Scientist: The site on this bacterial DUF7718 domain-containing protein is a strand edge, with backbone groups that need hydrogen bonds and a mix of greasy and charged side chains. How does a 74-residue minibinder satisfy both?

The target: MTEKQYLILLDIDARKRHWHSTEARKVTKFVVQLEVRTGGTWKEVIRYDCAHDYAHKDCYDINGQCRKINLYIDYGAALTLADDDINENWEIYKEKFLKGEFP

The starting binder: QLPTGPLSFRVTPEEFAEYAEAVEAAFDQSGAVTSVILSREIDEDGLVTQRLFFRDPDGNLYEVYTEYRAEDLQ

Modelled complex:
């Protein structure tokens, strides 16, 4: 089992967190997450993970309410999708979140 | 042929923390550094590698890294 963690600074108040573990060349666990700093703390905005044995995307509003979307794809594909989604859309997600909307 | 990679510097875990703080502060202040990535890897033998990547204003890529075994943490 190997483990990799990355923290990528997107802006002074926005960052992407990436974590995964691999066994026998397959991703067994992962988290990819957009975090935004507001009110003196870092908040979750978008989180992709495999909790409960399925890949899913969780969208948070500023009050911590969550909307979940099941992805129905393998973990390797979900990890790539998550990285691409956050890389391409983090500014829009941050803007919606700070306005009190779901991203 | 492309360059082989970043300028790479091996440091102690304590020095790594100091570099990471300094680079994050430089990123926050002015854009004196860009493309900041912090990583941590643990291999099958329990070797931990931490890496810090950043670019200077001219676009040169730097890597500061440290290696230690997980059982050596206090």
């Amino acid at each position: 089992m190997t483990e990799k963690q990355y923290l990528i600074l997107l802006d002074i108040d926005a960052r992407k967190r990436h974590w995964h573990s691999t066994e026998a060349r397959k991703v067994t666990k992962f988290v990819v997450q957009l975090e935004v700093r507001t009110g003196g703390t870092w908040k979750e905005v978008i989180r992709y993970d495999c909790a409960h044995d399925y890949a899913h995307k969780d969208c948070y509003d500023i009050n911590g309410q969550c909307r979940k979307i099941n992805l129905y794809i393998d973990y390797g594909a979900a990890l790539t999708l998550a990285d691409d989604d956050i890389n391409e859309n983090w500014e829009i997600y941050k803007e919606k979140f700070l306005k009190g909307e779901f991203p | 042929q492309l360059p082989t990679g970043p300028l790479s510097f091996r440091v102690t875990p304590e020095e790594f923390a100091e570099y990471a703080e300094a680079v994050e502060a430089a990123f926050d202040q002015s854009g004196a550094v860009t493309s900041v990535i912090l990583s941590r890897e643990i291999d099958e033998d329990g070797l931990v590698t931490q890496r810090l990547f950043f670019r200077d204003p001219d676009g040169n890529l730097y890597e500061v890294y440290t290696e230690y075994r997980a059982e050596d943490l206090q």

Colleague: The structures and binding outcomes here are all computed, not measured. The binder lays its second strand along that edge, with V36, L38, R40 and I42 making backbone hydrogen bonds to target L9, L7, Q5 and E3. From its first helix, F27 rests on target L9 and D11, and D28 on target I12.

Scientist: I only have budget for mutants that improve binding. Does D28F with D43F qualify?

Colleague: It doesn't; predicted binding falls sharply. Binder D28 meets target I12, while D43 grazes target M1 and T2. With both acids turned into greasy rings, no reliable complex emerges, so contacts cannot explain the loss.

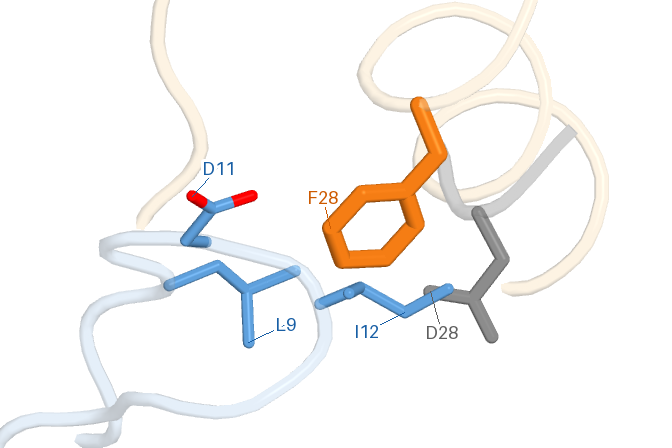
Binder D28F near target L9, D11 and I12, with the old side chain gray, the new one orange and target residues blue. Only one of the repeated predictions is pictured each time, with dashes for its possible hydrogen bonds; some don't hold up in repeat predictions, and the text doesn't count them.

Scientist: Is the S39F, E41R mutant going to bind worse?

Colleague: Yes, far worse in the prediction. Binder S39 and E41 lie against target Y6 and K4, and the mutant's placement is uncertain. Crowding by the ring or repulsion between arginine and lysine could be responsible.

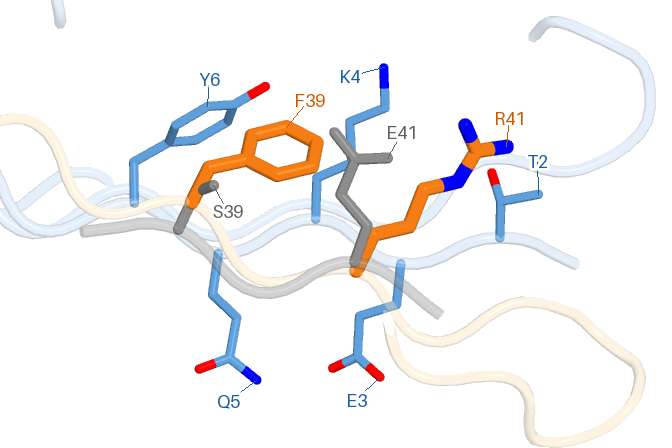
Binder S39F and E41R, laid onto the earlier design's pose, beside target T2 through Y6.

Scientist: Does Y19K with D28Y improve affinity?

Colleague: No, predicted affinity is about steady, so neither is kept. Binder position 19 has no lasting target contact either way. Y28 reaches target L9 as well as I12, without an evident net benefit.

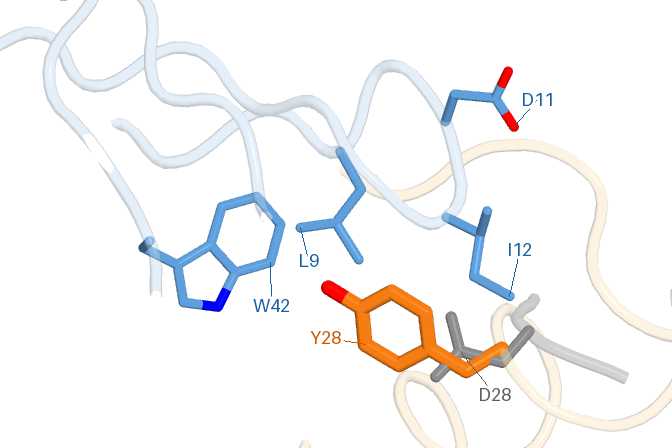
Binder D28Y with target L9, D11, I12 and W42.

Scientist: Does D28Y, S39A, R40Y and I42K together outperform the start?

Colleague: Yes, by a large predicted margin, making it the best design so far. Binder Y28 spans target L9 and I12, and Y40 adds packing against target Q5 to its backbone bond. A39 still meets target Y6, and K42 keeps the bond to target E3. The tyrosines plausibly bury more surface, but no single mutation can take the credit.

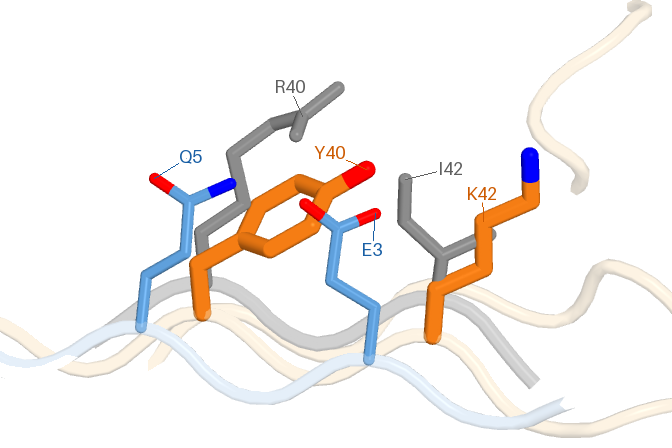
Binder R40Y and I42K with target E3 and Q5.

Scientist: Building on those four, is Q29G with I37L worth the budget?

Colleague: It isn't; modelled binding goes down. Binder position 29 stays off the target, and L37 touches target I8 as isoleucine does, so the contacts offer no explanation. Glycine may weaken the helix, or leucine may suit the strand less.

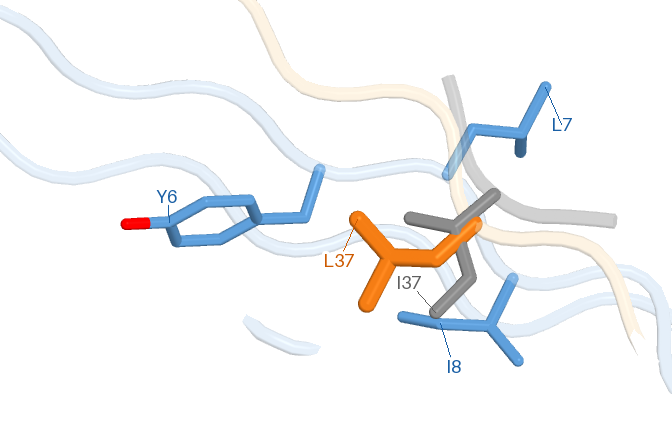
Binder I37L with target Y6, L7 and I8.

Scientist: Will F27Y, L38N, A39T and K42H bind worse?

Colleague: Yes, far worse as computed, with no dependable binding geometry. The original residues contact target L9, D11, L7, Y6 and E3. Putting polar asparagine beside greasy target L7 is one possible cost among the four.

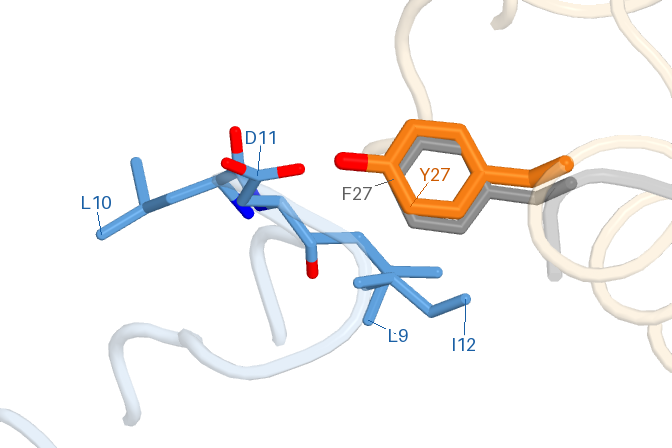
Binder F27Y with target L9 through I12.

Scientist: Tell me whether F27W, E41D, K42A and D43E improve affinity.

Colleague: No, predicted affinity drops steeply. Binder W27 adds target L10, and a few contacts appear elsewhere, but Y28 leaves target L9. The shorter D41 also lacks the hydrogen bond that E41 now makes to target Y6. A42 keeps its backbone bond and E43 stays peripheral. The losses may outweigh the gains.

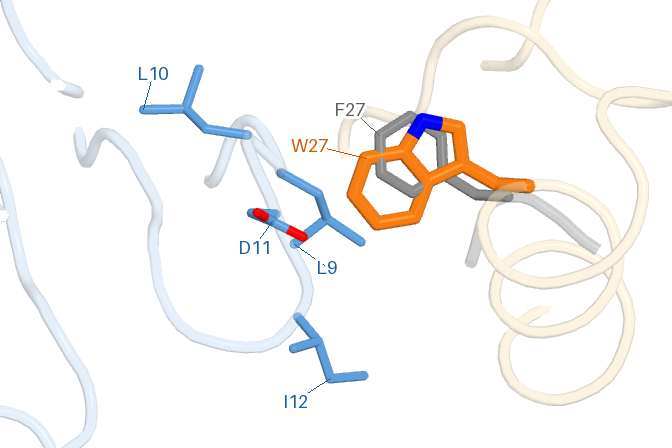
Binder F27W, with the old binder laid onto the new pose, beside target L9 through I12.

Scientist: Does P6A with Q50E outperform the best design so far?

Colleague: Yes, it is predicted to, and both mutations carry forward. Neither binder position, 6 in a loop or 50 in the third strand, steadily touches the target before or after. Binder L2 and E41 gain packing against target Y6, suggesting an indirect effect.

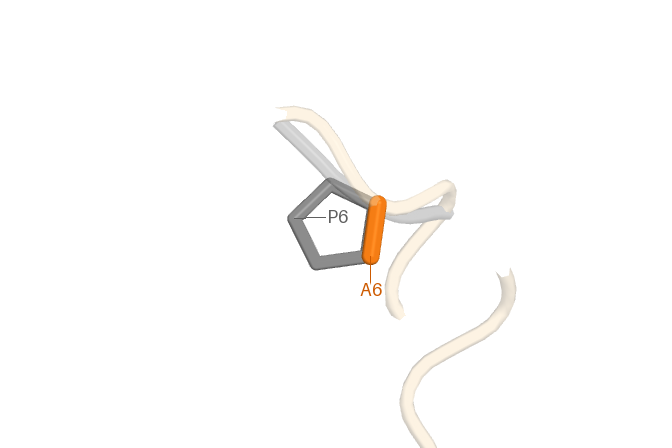
Binder P6A, with no target residue close enough to draw.

Scientist: Does Y28V, V36I, I37M and Y40S qualify as an improvement on that?

Colleague: It doesn't; expected binding goes far down. Binder I36 preserves the contacts with target L9, and M37 adds target Y6. However, V28 no longer reaches target L9, S40 keeps only its backbone bond to target Q5, and E41 lets go of target Y6. Small side chains probably cannot cover what the tyrosines do.

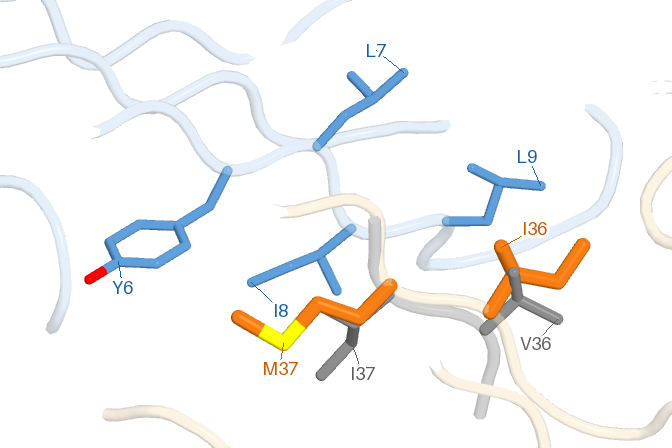
Binder V36I and I37M with target Y6 through L9.

Scientist: Is Q1M with A39Y going to bind worse?

Colleague: Yes, it is predicted to be worse. Binder Q1 only brushes target D83, whereas methionine settles against target Y6, H18 and D83, and Y39 adds target K4. Yet binder E41 loses target Y6, and E44 loses target T2. The ring at 39 may displace its neighbours.

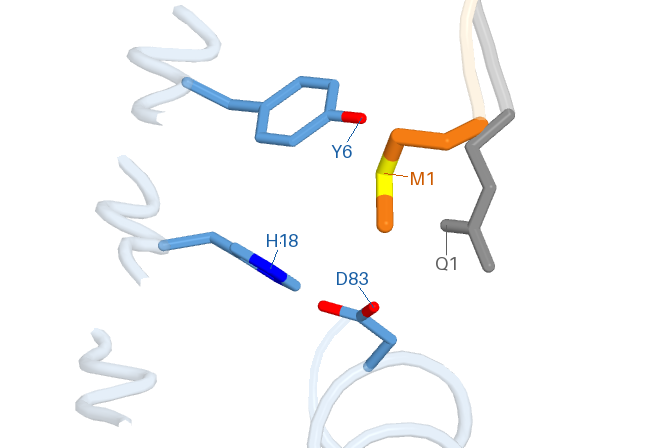
Binder Q1M with target Y6, H18 and D83.

Scientist: Would L2Y, F27L, V36Y and E44F improve affinity?

Colleague: No, computed affinity drops. Binder Y2 retains target Y6, L27 trades target D11 for I12, Y36 adds target L7, and F44 only skims target M1 and T2. Despite new contacts elsewhere, Y28 loses its packing against target L9 and E41 against target Y6, which may contribute.

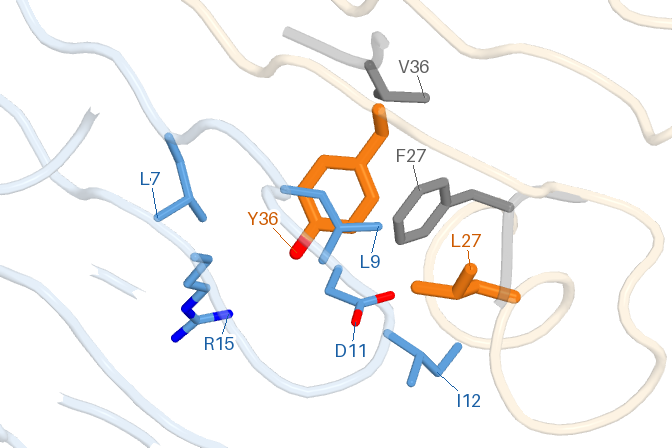
Binder V36Y and F27L with target L7, L9, D11, I12 and R15.

Scientist: Does F27Y with Y28I outperform the best design so far?

Colleague: No, it underperforms in the prediction. Binder Y27 gains target I12 and a hydrogen bond to the target D11 backbone. But I28 loses target L9 and hardly reaches I12, while E41 parts from target Y6. The new bond apparently cannot compensate.

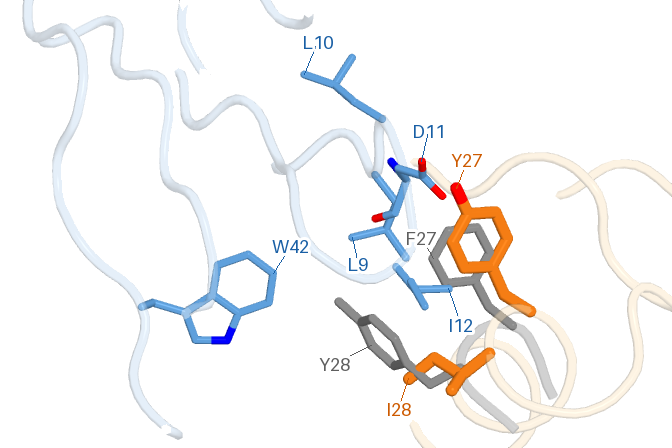
Binder F27Y and Y28I with target L9 through I12 and W42.

Scientist: Do L2H, Y28W, I37A and E41Y earn a place in my budget?

Colleague: They don't; predicted binding falls a long way. Binder W28 still covers target L9 and I12, but H2 and Y41 both lose target Y6, and A37 scarcely reaches target I8. Thinner packing along the strand is a likely cause.

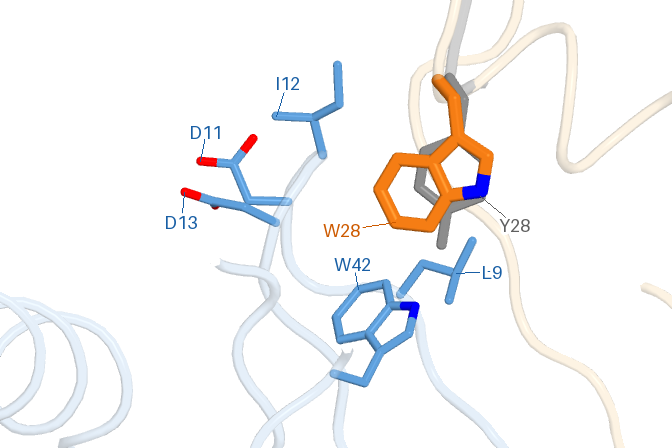
Binder Y28W with target L9, D11, I12, D13 and W42.

Scientist: Will E41M, K42Y, D43N and E44N bind worse?

Colleague: Yes, much worse as modelled. Binder Y42 and N43 change little, and N44 gains hydrogen bonds to target M1 while losing T2. M41 stays against target K4 but has no carboxylate to complement that charge or bond to target Y6, which may matter more.

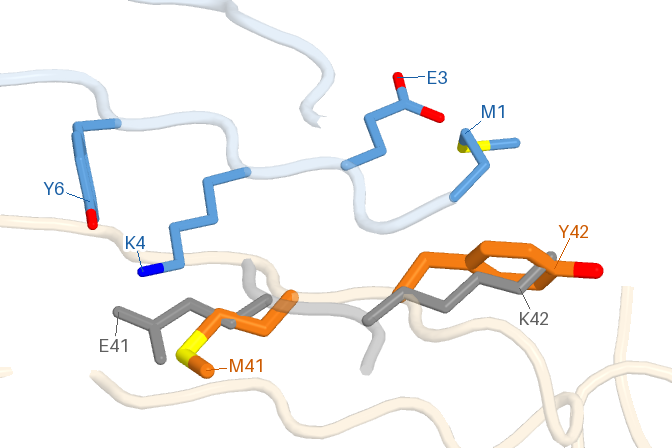
Binder E41M and K42Y with target M1, E3, K4 and Y6.

Scientist: Does affinity improve with F27L, Y28Q, D43H and E44M?

Colleague: No, expected affinity drops heavily. Binder L27 loses target D11, Q28 loses target L9, and E41 loses target Y6. H43 remains marginal, and M44 gains a backbone bond to target M1 but leaves T2. Removing both helix rings probably leaves the greasy patch less covered.

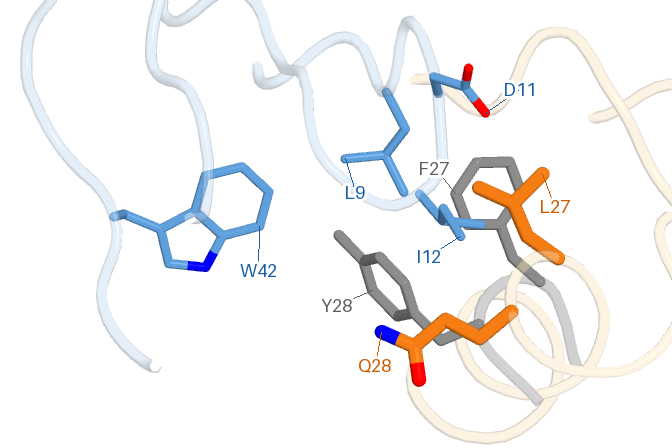
Binder F27L and Y28Q with target L9, D11, I12 and W42.

Scientist: Does Y28E with A39E outperform the best design so far?

Colleague: No, it is predicted to fall far short. Binder E28 keeps target I12 but not L9, and E39 meets target Y6 while E41 loses it. Charged groups are costly to bury, which may make them poor partners for these side chains.

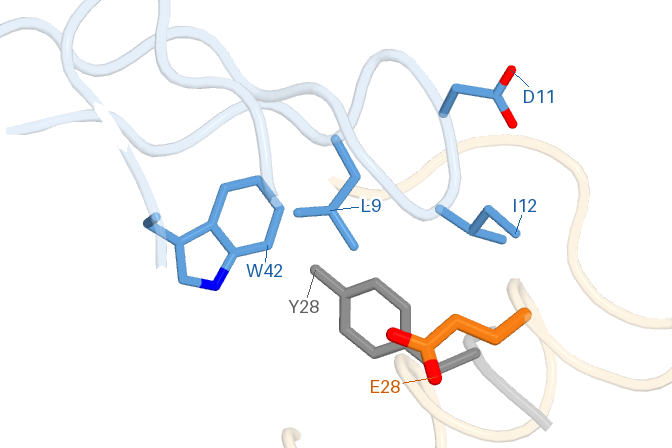
Binder Y28E with target L9, D11, I12 and W42.

Scientist: Does Q1Y, V36K, K42S and E44L qualify for the budget?

Colleague: It doesn't; computed binding plunges, and the mutant cannot be placed reliably. The original residues sit by target D83, L9, E3, M1 and T2. Lysine beside greasy target L9 is a suspect, though nothing isolates it.

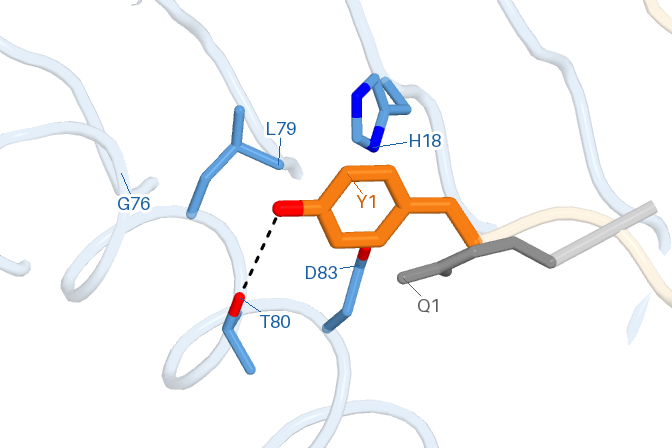
Binder Q1Y with target H18, G76, L79, T80 and D83.

Scientist: Which design is best overall?

Colleague: The one carrying P6A, D28Y, S39A, R40Y, I42K and Q50E. It is predicted to bind far better than the start, with a confidently modelled interface.

Its sequence: QLPTGALSFRVTPEEFAEYAEAVEAAFYQSGAVTSVILAYEKDEDGLVTERLFFRDPDGNLYEVYTEYRAEDLQ

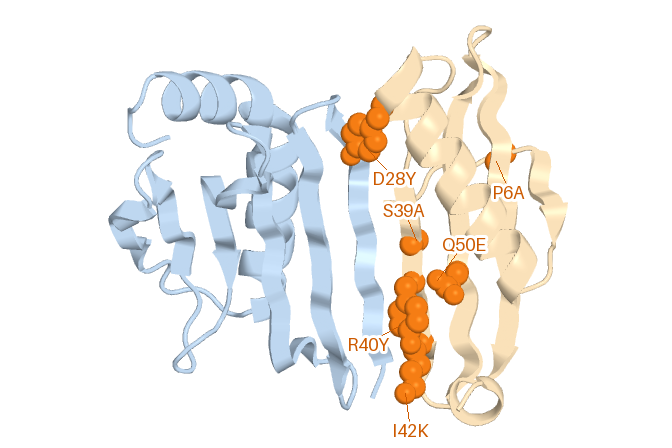
The final complex, with the target pale blue, the binder pale orange and side chains that differ from the start as orange spheres.

Scientist: What does this target want from a binder?

Colleague: The predictions favor a paired strand, with binder positions 36, 38, 40 and 42 bonding to the backbone of target L9, L7, Q5 and E3. Along it they favor hydrophobic V36, I37 and L38, a small residue at 39, tyrosine at 40, and glutamate at 41 against target K4 and Y6. Binder F27 and Y28 give aromatic cover to target L9, D11 and I12, while L2 meets target Y6 and E44 meets target M1 and T2.

Mutants with nonaromatic residues at 27 or 28, bulk at 39, polar residues at 36 or 38, or a replacement for E41 are all predicted to fare worse. Since the mutations come in groups, those warnings are inferences. The predictions favor preserving the packing on target L9 and the hydrogen bond to target Y6 over adding contacts at their expense.